The target is a bacterial protein containing a DUF4286 domain. The site in question spans a helical face and a neighbouring stretch of β-sheet, and the binder is a 125-residue nanobody. Nothing here is measured in a lab: the structures and the effect of each swap are both computed.

Target sequence: MILFNTTFNLDTAVEAAWLQWARDVYFTLALDSGYVHKHHLMKLRYEDENNGSTYSLQLFFEKDTHLEKFLVEYEFKAMEELSMRFGANAVYFQTMLDVVI

Starting nanobody: QVQLQESGGGLVQAGGSLRLSCTTSGFSNAIRIGSWFRQAPGEEREFVGAIQLGSGSTDYADSVKGRFTISRDNAKNTFYLQMNSLKTEDTAVYYCAAILYISINVRNEKFYAYWGQGTQVTVSS

This is the structural model for those sequences.
Amino acid sequence: MILFNTTFNLDTAVEAAWLQWARDVYFTLALDSGYVHKHHLMKLRYEDENNGSTYSLQLFFEKDTHLEKFLVEYEFKAMEELSMRFGANAVYFQTMLDVVI
Amino acid sequence: QVQLQESGGGLVQAGGSLRLSCTTSGFSNAIRIGSWFRQAPGEEREFVGAIQLGSGSTDYADSVKGRFTISRDNAKNTFYLQMNSLKTEDTAVYYCAAILYISINVRNEKFYAYWGQGTQVTVSS
């Protein structure tokens, strides 16, 4: 089981619009792909408001091949829309984690 | 499959310039990070520089900073390494590599799943 995690830092002014994008665009594409086992969206607790809002957008994959196909076929489309809508107001980095337990 | 192919390697005199190209094919749209690595004979492969293909943001190894520049032409599915003020120490096989996500570990070769076959750069004194 592999976790593909995207850590977003958002300007607070775009947080509501970003949550709508995450729900209506990103997770819709992820679920429609058929490659994603499960998903979560989590918000960082105890964050200074001057630092914006931080979210962990989590996709779980059963196989490496499912993750690779998702990245190649689906993920770039969603991230192009993200960039056009939010620009520098929604910055992120991504990590891949193995589920140990 | 994502495929990468280097070109532009060769022989150049110290103080000279050379431009390498990395042409991507297959699922080029999915590439987020393009990078250059190099390997001198008998040494480990080392990071040269990286570009985030969307933003154009770059990162360079200290040994090449100010002499080497990475650029991209997304319409041609190509990114470049411009090498200026070349030294004999820059003699190596140069590899391009790619990541399909925005990694925080762009300097670590273990995070790269896609590699070119390499192109030889020889800097003569």
């Amino acid at each position: 089981m592999i976790l593909f995690n995207t850590t977003f830092n958002l300007d607070t002014a775009v947080e509501a619009a970003w949550l709508q994008w995450a729900r209506d665009v990103y997770f819709t594409l992820a679920l429609d792909s058929g490659y994603v086992h499960k998903h979560h969206l989590m918000k960082l607790r105890y964050e200074d408001e001057n630092n914006g809002s931080t979210y962990s957008l989590q996709l779980f994959f059963e196989k490496d091949t499912h993750l690779e196909k998702f990245l190649v076929e689906y993920e770039f489309k969603a991230m192009e829309e993200l960039s056009m809508r939010f620009g520098a107001n929604a910055v992120y980095f991504q990590t891949m984690l193995d589920v140990v337990i | 499959q994502v495929q990468l192919q280097e070109s532009g390697g060769g022989l150049v005199q110290a103080g000279g310039s050379l431009r390498l190209s990395c042409t991507t094919s297959g699922f080029s749209n999915a590439i987020r990070i393009g990078s250059w690595f190099r390997q001198a004979p008998g040494e480990e492969r080392e990071f040269v520089g990286a570009i985030q293909l969307g933003s154009g943001s770059t990162d360079y190894a200290d040994s090449v900073k100010g002499r080497f520049t990475i650029s991209r032409d997304n319409a041609k599915n190509t990114f470049y390494l411009q090498m200026n003020s070349l030294k004999t120490e820059d003699t190596a096989v140069y590899y391009c590599a790619a990541i399909l996500y925005i990694s925080i570990n762009v300097r670590n070769e273990k995070f790269y799943a896609y590699w070119g076959q390499g192109t030889q750069v020889t800097v003569s004194s």

Residues are numbered sequentially along each chain, not by an antibody scheme. The target's helical face presents E68, L71, V72, E75, F76 and M79, while its strands present F4 and the run from Y92 to M96.

At the start, the nanobody's CDR1 loop lies on the helical face, with F27 and A30 against target V72, and N29 and R32 against target F76. R32 also forms a salt bridge with target E75. In CDR3, L100 touches target L71, Y114 hydrogen-bonds to target E68, and Y101, I102 and I104 meet the strands. Each design below makes one swap in the parent sequence, meaning the best sequence so far.

## Design 1: I102P

What does I102P do to affinity for the target? Predicted affinity falls sharply. In CDR3, I102 rests against target Y92 and F93, and its backbone hydrogen-bonds to target Q94. With proline, no reliable binding pose emerges. Proline has no backbone NH to donate and restricts the shape of the chain, so it probably disrupts the pairing with the target strand.

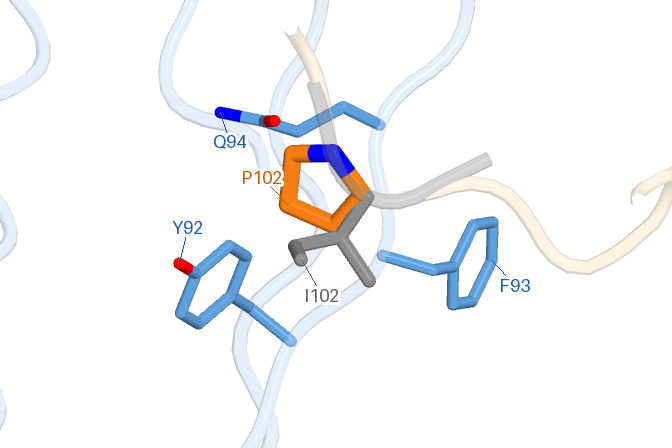
I102P is laid onto the earlier design's pose, with the old side chain in gray, the new one in orange, and target Y92, F93 and Q94 in blue. Only one of the repeated predictions is pictured each time, with dashes for its possible hydrogen bonds; the discussion ignores those that don't recur across predictions.

## Design 2: N29D

Is the N29D variant predicted to be the better binder? Yes, it is. This CDR1 position lies against target F76 before and after the swap, so the contacts do not explain the gain. Aspartate keeps nearly the shape of asparagine while adding a negative charge, which may suit the loop or its surroundings. N29D joins the parent sequence.

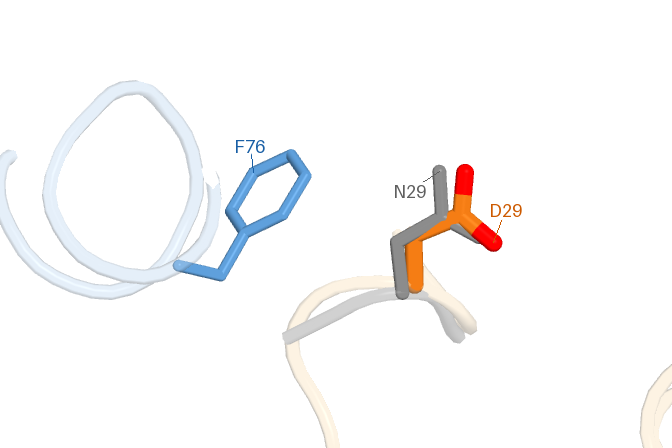
N29D is shown beside target F76.

## Design 3: I104P

Does I104P gain or lose affinity against the parent sequence? It is predicted to gain. In CDR3, I104 touches target F93, whereas P104 touches both F93 and T95. The compact ring may sit better on the strand, and its rigidity may help hold the loop in shape. The contrast with I102P shows how much a proline's effect depends on its position. I104P is carried forward with N29D.

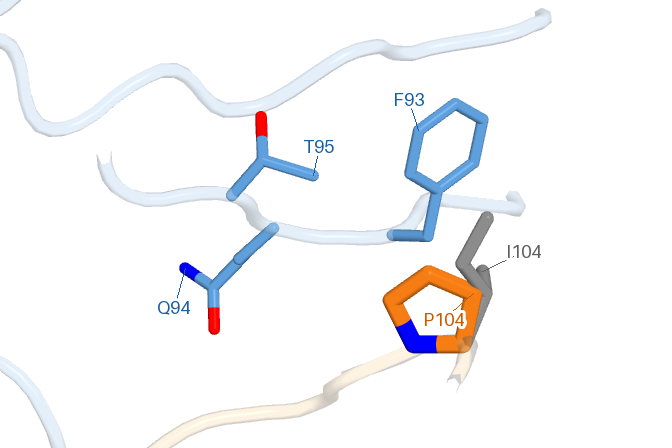
I104P is shown with target F93, Q94 and T95.

## Design 4: Q52N

Does the Q52N variant bind more tightly than the parent sequence? No, predicted binding is essentially unchanged. Neither amide makes a lasting contact with the target from this CDR2 position, which is probably why a shorter side chain matters so little. Q52 stays.

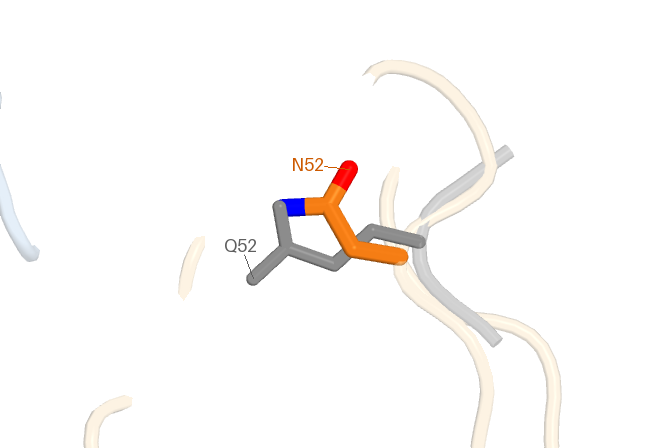
Q52N is shown with no target residue close enough to draw.

## Design 5: I102E

How does I102E affect affinity? Computed affinity decreases. In the parent sequence, I102 leans on target Y92 and hydrogen-bonds through its backbone to target Q94. Glutamate keeps all of this and also packs against Q94, so no lost contact accounts for the drop. One possibility is the cost of partly burying a charge where a hydrocarbon side chain used to sit.

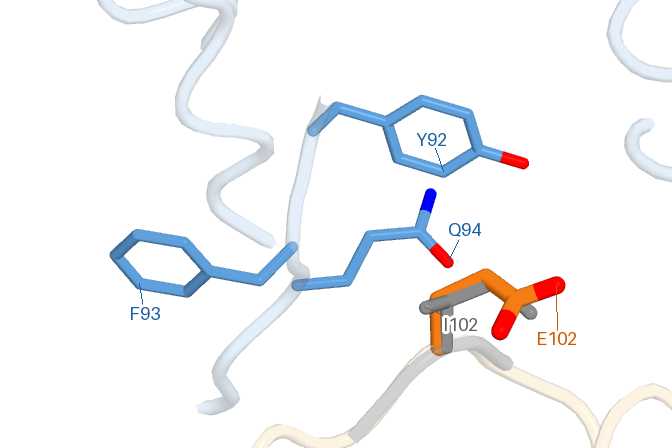
I102E is shown with target Y92, F93 and Q94.

## Design 6: R32F

Is R32F expected to make a better binder? No, it is predicted to be far worse. In the parent sequence, this CDR1 arginine forms a salt bridge with target E75, touches M79 and hydrogen-bonds to Y92, linking the helical face to the sheet. The variant has no dependable pose. Phenylalanine offers neither a charge nor a hydrogen-bond donor in its side chain, a likely reason for the loss.

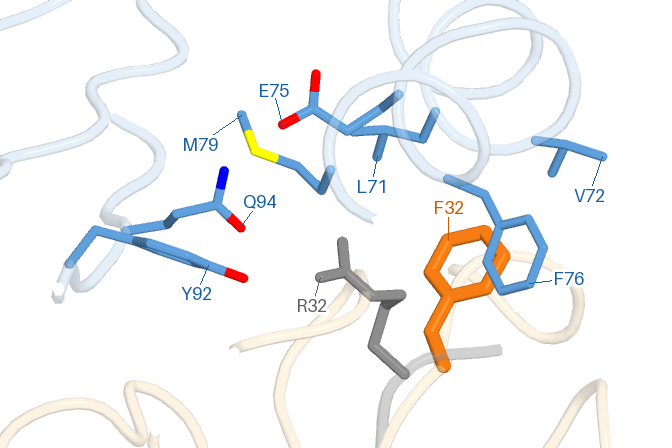
R32F is shown among target residues including E75, F76, M79 and Y92.

## Design 7: R32L

Does the nanobody gain or lose affinity with R32L? It loses a great deal of predicted affinity. Arginine's contacts with target E75, M79 and Y92 give way to a glancing touch on F76. With both an aromatic and an aliphatic replacement faring badly, hydrophobic bulk seems a poor substitute for arginine's reach and charged tip.

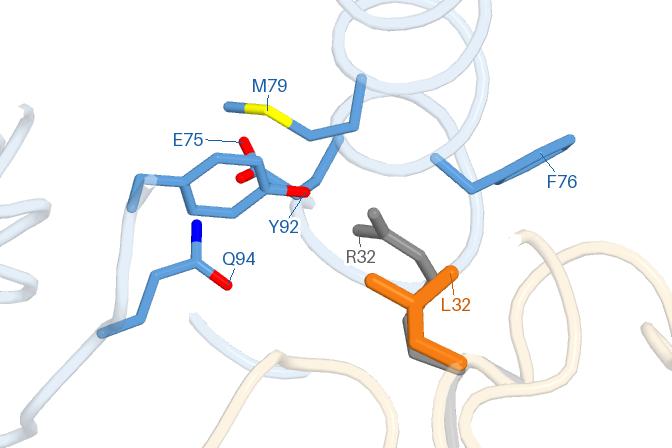
R32L is shown with target E75, F76, M79, Y92 and Q94.

## Design 8: A30M

Does A30M tighten binding to the target? No, modelled binding is much weaker. The methyl group of A30 in CDR1 sits against target V72, and the methionine variant cannot be placed on the target with confidence. The loop probably lies too close to the helix to fit a long side chain.

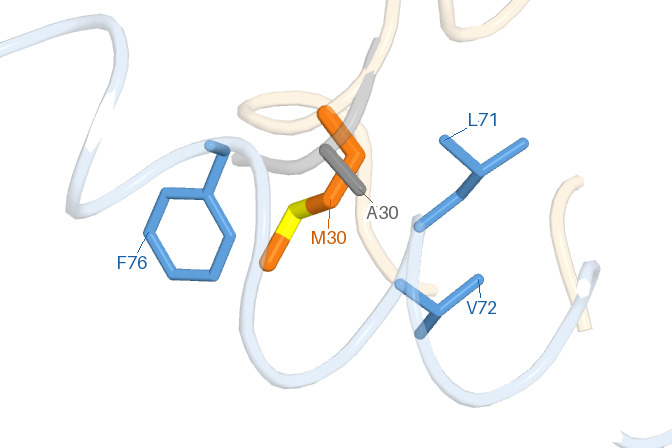
A30M is shown with target L71, V72 and F76.

## Design 9: I102V

What is the effect of I102V on affinity? Predicted affinity drops steeply. Valine keeps the contact with target Y92 and the backbone hydrogen bonds to Q94, and adds packing on Q94, but the nanobody's pose shifts.

The shift shows up in CDR1. Binder D29 moves from target F76 to V72, binder A30 moves from target V72 to L71, and binder F27 picks up target E68. Binder R32 loses its hydrogen bond to target Y92. Removing a single carbon in one loop appears to change how another loop seats.

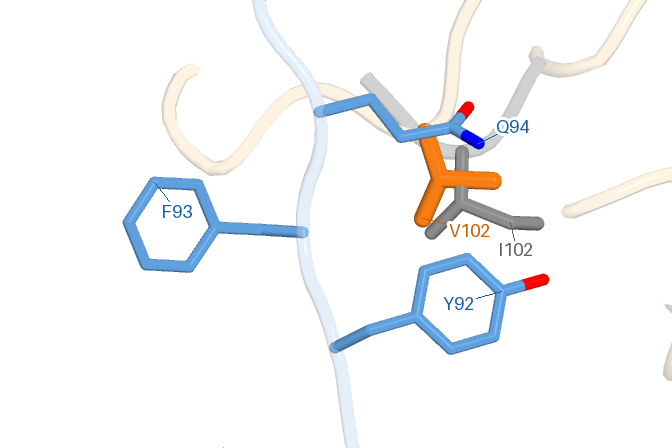
I102V is shown with target Y92, F93 and Q94.

## Design 10: Y101I

Is the Y101I variant predicted to bind better? No, it comes out far worse. Y101 in CDR3 lies against target F4, Q94 and M96. Isoleucine touches the same residues and L71 as well, so the list of partners does not explain the loss. A broad, flat ring may cover this patch of sheet more closely than a branched side chain can.

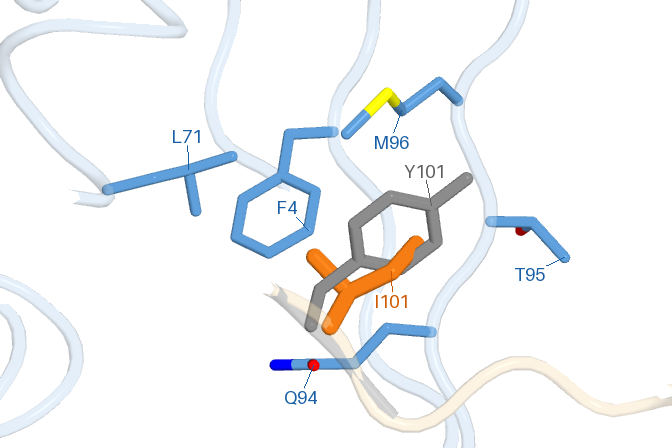
Y101I is shown with target F4, L71, Q94, T95 and M96.

## Design 11: A30G

Is affinity gained or lost with A30G? The prediction is a large loss. Without its methyl group, binder position 30 gives up target V72 and only grazes F76. Glycine may also loosen the loop. Taken with A30M, this suggests a snug space that needs filling but has room for little more than alanine.

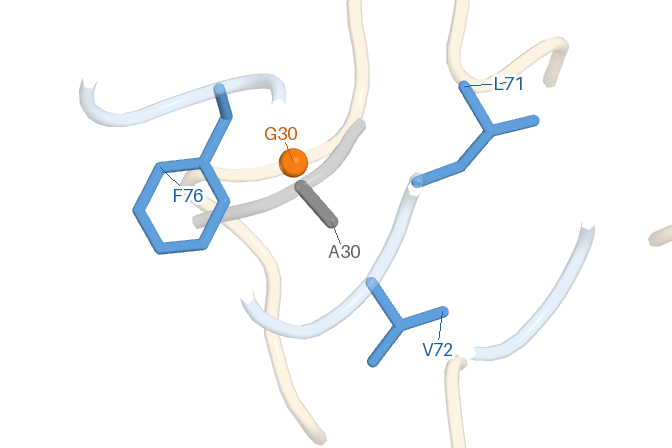
A30G is shown with target L71, V72 and F76.

## Design 12: Y101N

Does the Y101N variant hold the target more tightly? No, binding is expected to be far weaker. Tyrosine spans target F4, Q94 and M96, while the asparagine variant yields no trustworthy pose. A short polar amide probably cannot cover a patch lined by phenylalanine and methionine.

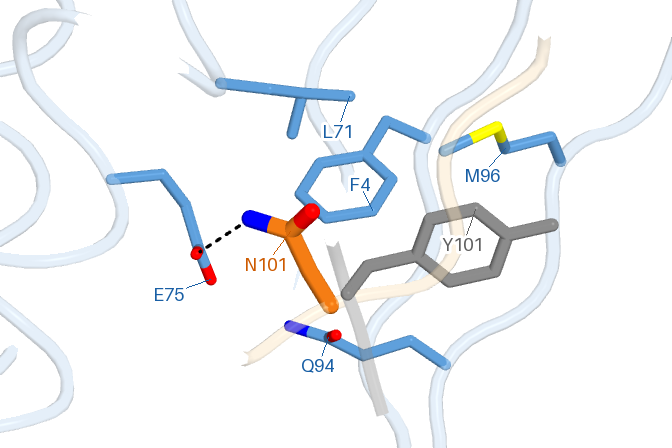
Y101N is shown with target F4, L71, E75, Q94 and M96.

## Design 13: Y101K

What happens to affinity with Y101K? Computed affinity decreases greatly. The pose is again uncertain, leaving no new contacts to compare with tyrosine's on target F4, Q94 and M96. Lysine has length, but it is flexible and charged. Like isoleucine and asparagine, it lacks an aromatic ring, which may be the shared reason for their losses.

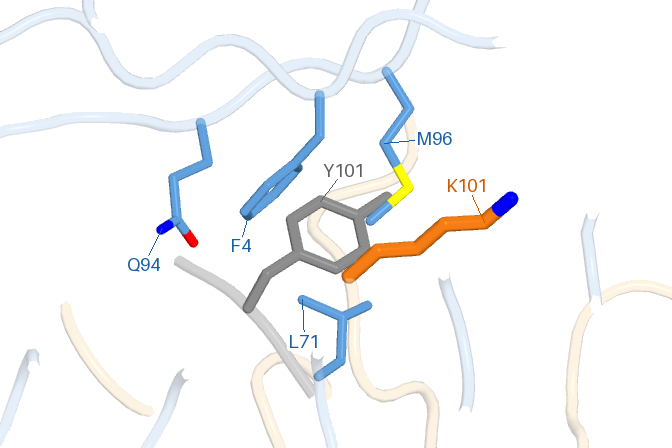
Y101K is shown with target F4, L71, Q94 and M96.

## Design 14: A113N

Is A113N predicted to give the better binder? No, the two are comparable. This CDR3 position is next to binder Y114, but neither alanine nor asparagine keeps up a contact with the target. There appears to be room for a larger polar side chain, with no benefit from having one. The parent sequence keeps A113.

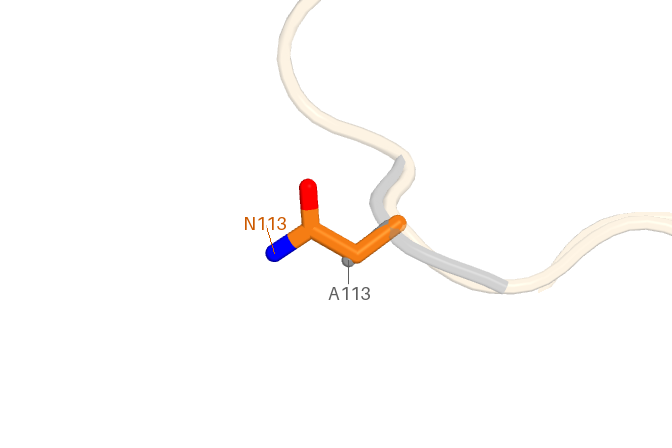
A113N is shown with no target residue near enough to include.

## Design 15: F111E

Does F111E gain or lose affinity relative to the parent sequence? It gains predicted affinity. Neither residue at this CDR3 position has a steady partner on the target, so direct contacts offer no explanation. Trading a hydrophobic ring for a carboxylate could alter how the loop folds against the nanobody's own framework, though that is conjecture. F111E joins N29D and I104P in the parent sequence.

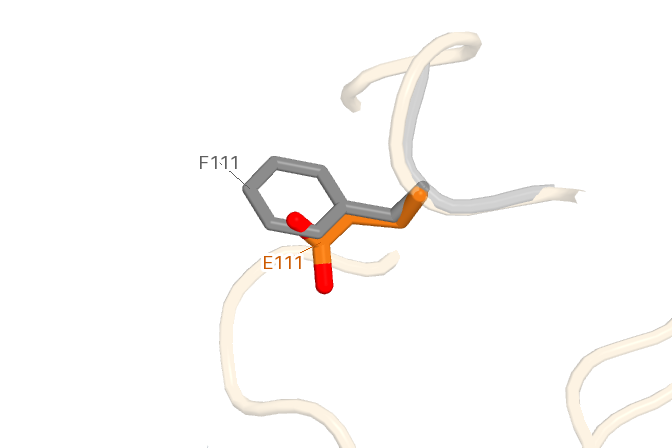
F111E is shown with no target residue close enough to draw.

## Design 16: I102Y

Does I102Y bind the target more tightly than the parent sequence? No, its predicted binding is much weaker. Tyrosine retains the packing on target Y92 and the backbone hydrogen bonds to Q94, so the contacts leave the loss unexplained. Its large ring may fit less comfortably beside the strand than isoleucine does.

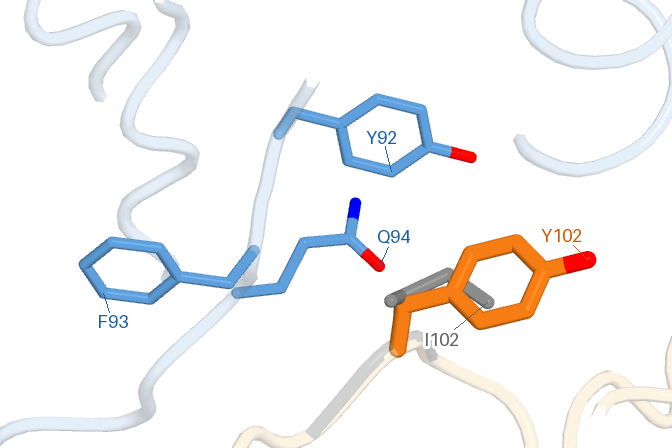
I102Y is shown with target Y92, F93 and Q94.

## Design 17: I102H

How does affinity respond to I102H? It is predicted to decrease. Histidine preserves isoleucine's contacts, adds packing on target Q94 and makes a hydrogen bond to the backbone of target Y92. These additions apparently do not repay the cost of placing a polar ring here. A new hydrogen bond often just replaces one to water, so it need not bring a net gain.

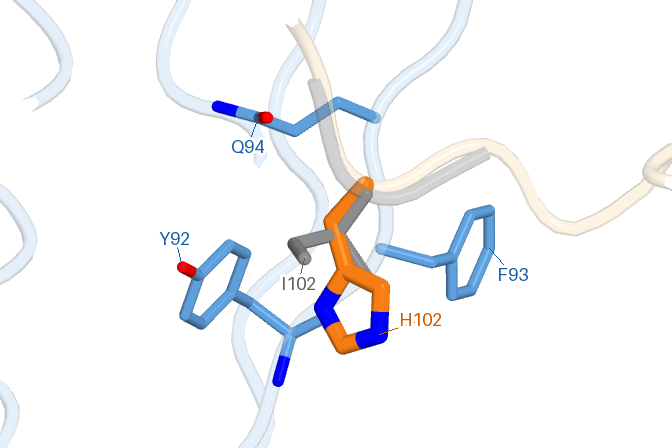
I102H is shown with target Y92, F93 and Q94.

## Design 18: A113N with E111 in place

Is A113N predicted to make a better binder now that the parent sequence carries F111E? No, it is still comparable. Binder position 113 has no persistent target contact with either side chain, and the nearby glutamate does not change the outcome. Alanine stays.

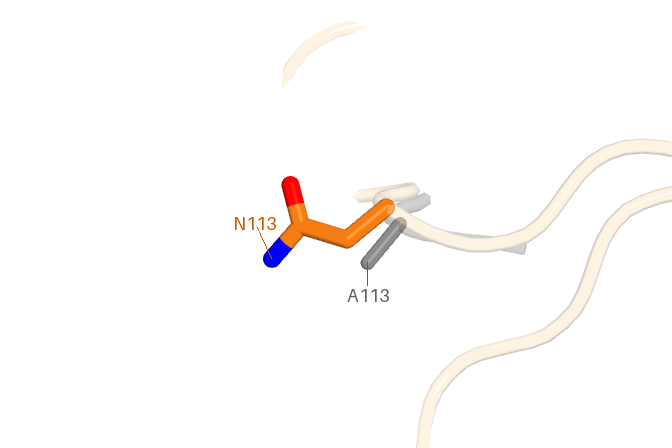
A113N is shown with no target residue within drawing range.

## What this target wants from a binder

The best design in the series carries N29D, I104P and F111E. It is predicted to bind far better than the starting nanobody, and its interface is modelled with confidence.

Final sequence: QVQLQESGGGLVQAGGSLRLSCTTSGFSDAIRIGSWFRQAPGEEREFVGAIQLGSGSTDYADSVKGRFTISRDNAKNTFYLQMNSLKTEDTAVYYCAAILYISPNVRNEKEYAYWGQGTQVTVSS

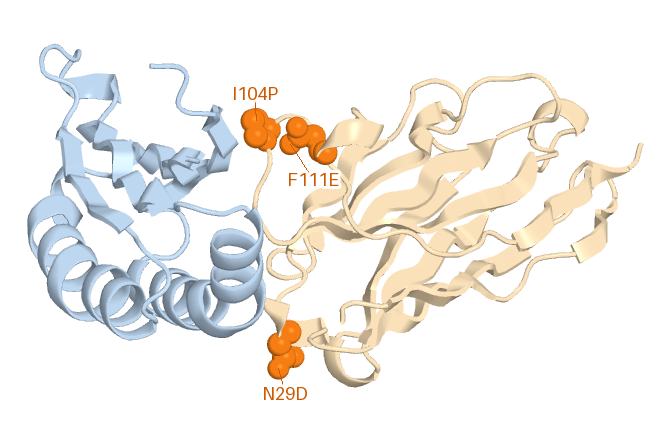
The whole final complex is shown with the target in pale blue, the nanobody in pale orange, and the side chains changed by N29D, I104P and F111E as orange spheres.

On the sheet, the predictions favor a CDR3 that pairs its backbone with target Q94 and presents closely fitting side chains. That means tyrosine at binder position 101 over target F4, Q94 and M96, isoleucine at 102 against target Y92, and proline at 104 on target F93 and T95. Every replacement tried at 101 and 102 lowers predicted binding, even those that keep or add contacts.

On the helical face, they favor aspartate over asparagine at binder position 29, beside target F76, and a small alanine at 30, which touches target V72 and F76 in the final complex. Arginine is strongly preferred to phenylalanine or leucine at binder position 32. Its salt bridge to target E75 appears in earlier parent sequences but is not among the final design's contacts, so its exact role is less certain. Binder F27, L100 and Y114 meet target V72, L71 and E68 respectively, though no swap tests them.

Away from the direct contacts, the predictions favor glutamate over phenylalanine at binder position 111 and are indifferent to asparagine at 52 or 113. The changes they argue against are removing the ring at 101, replacing the isoleucine at 102, going to methionine or glycine at 30, and making 32 hydrophobic.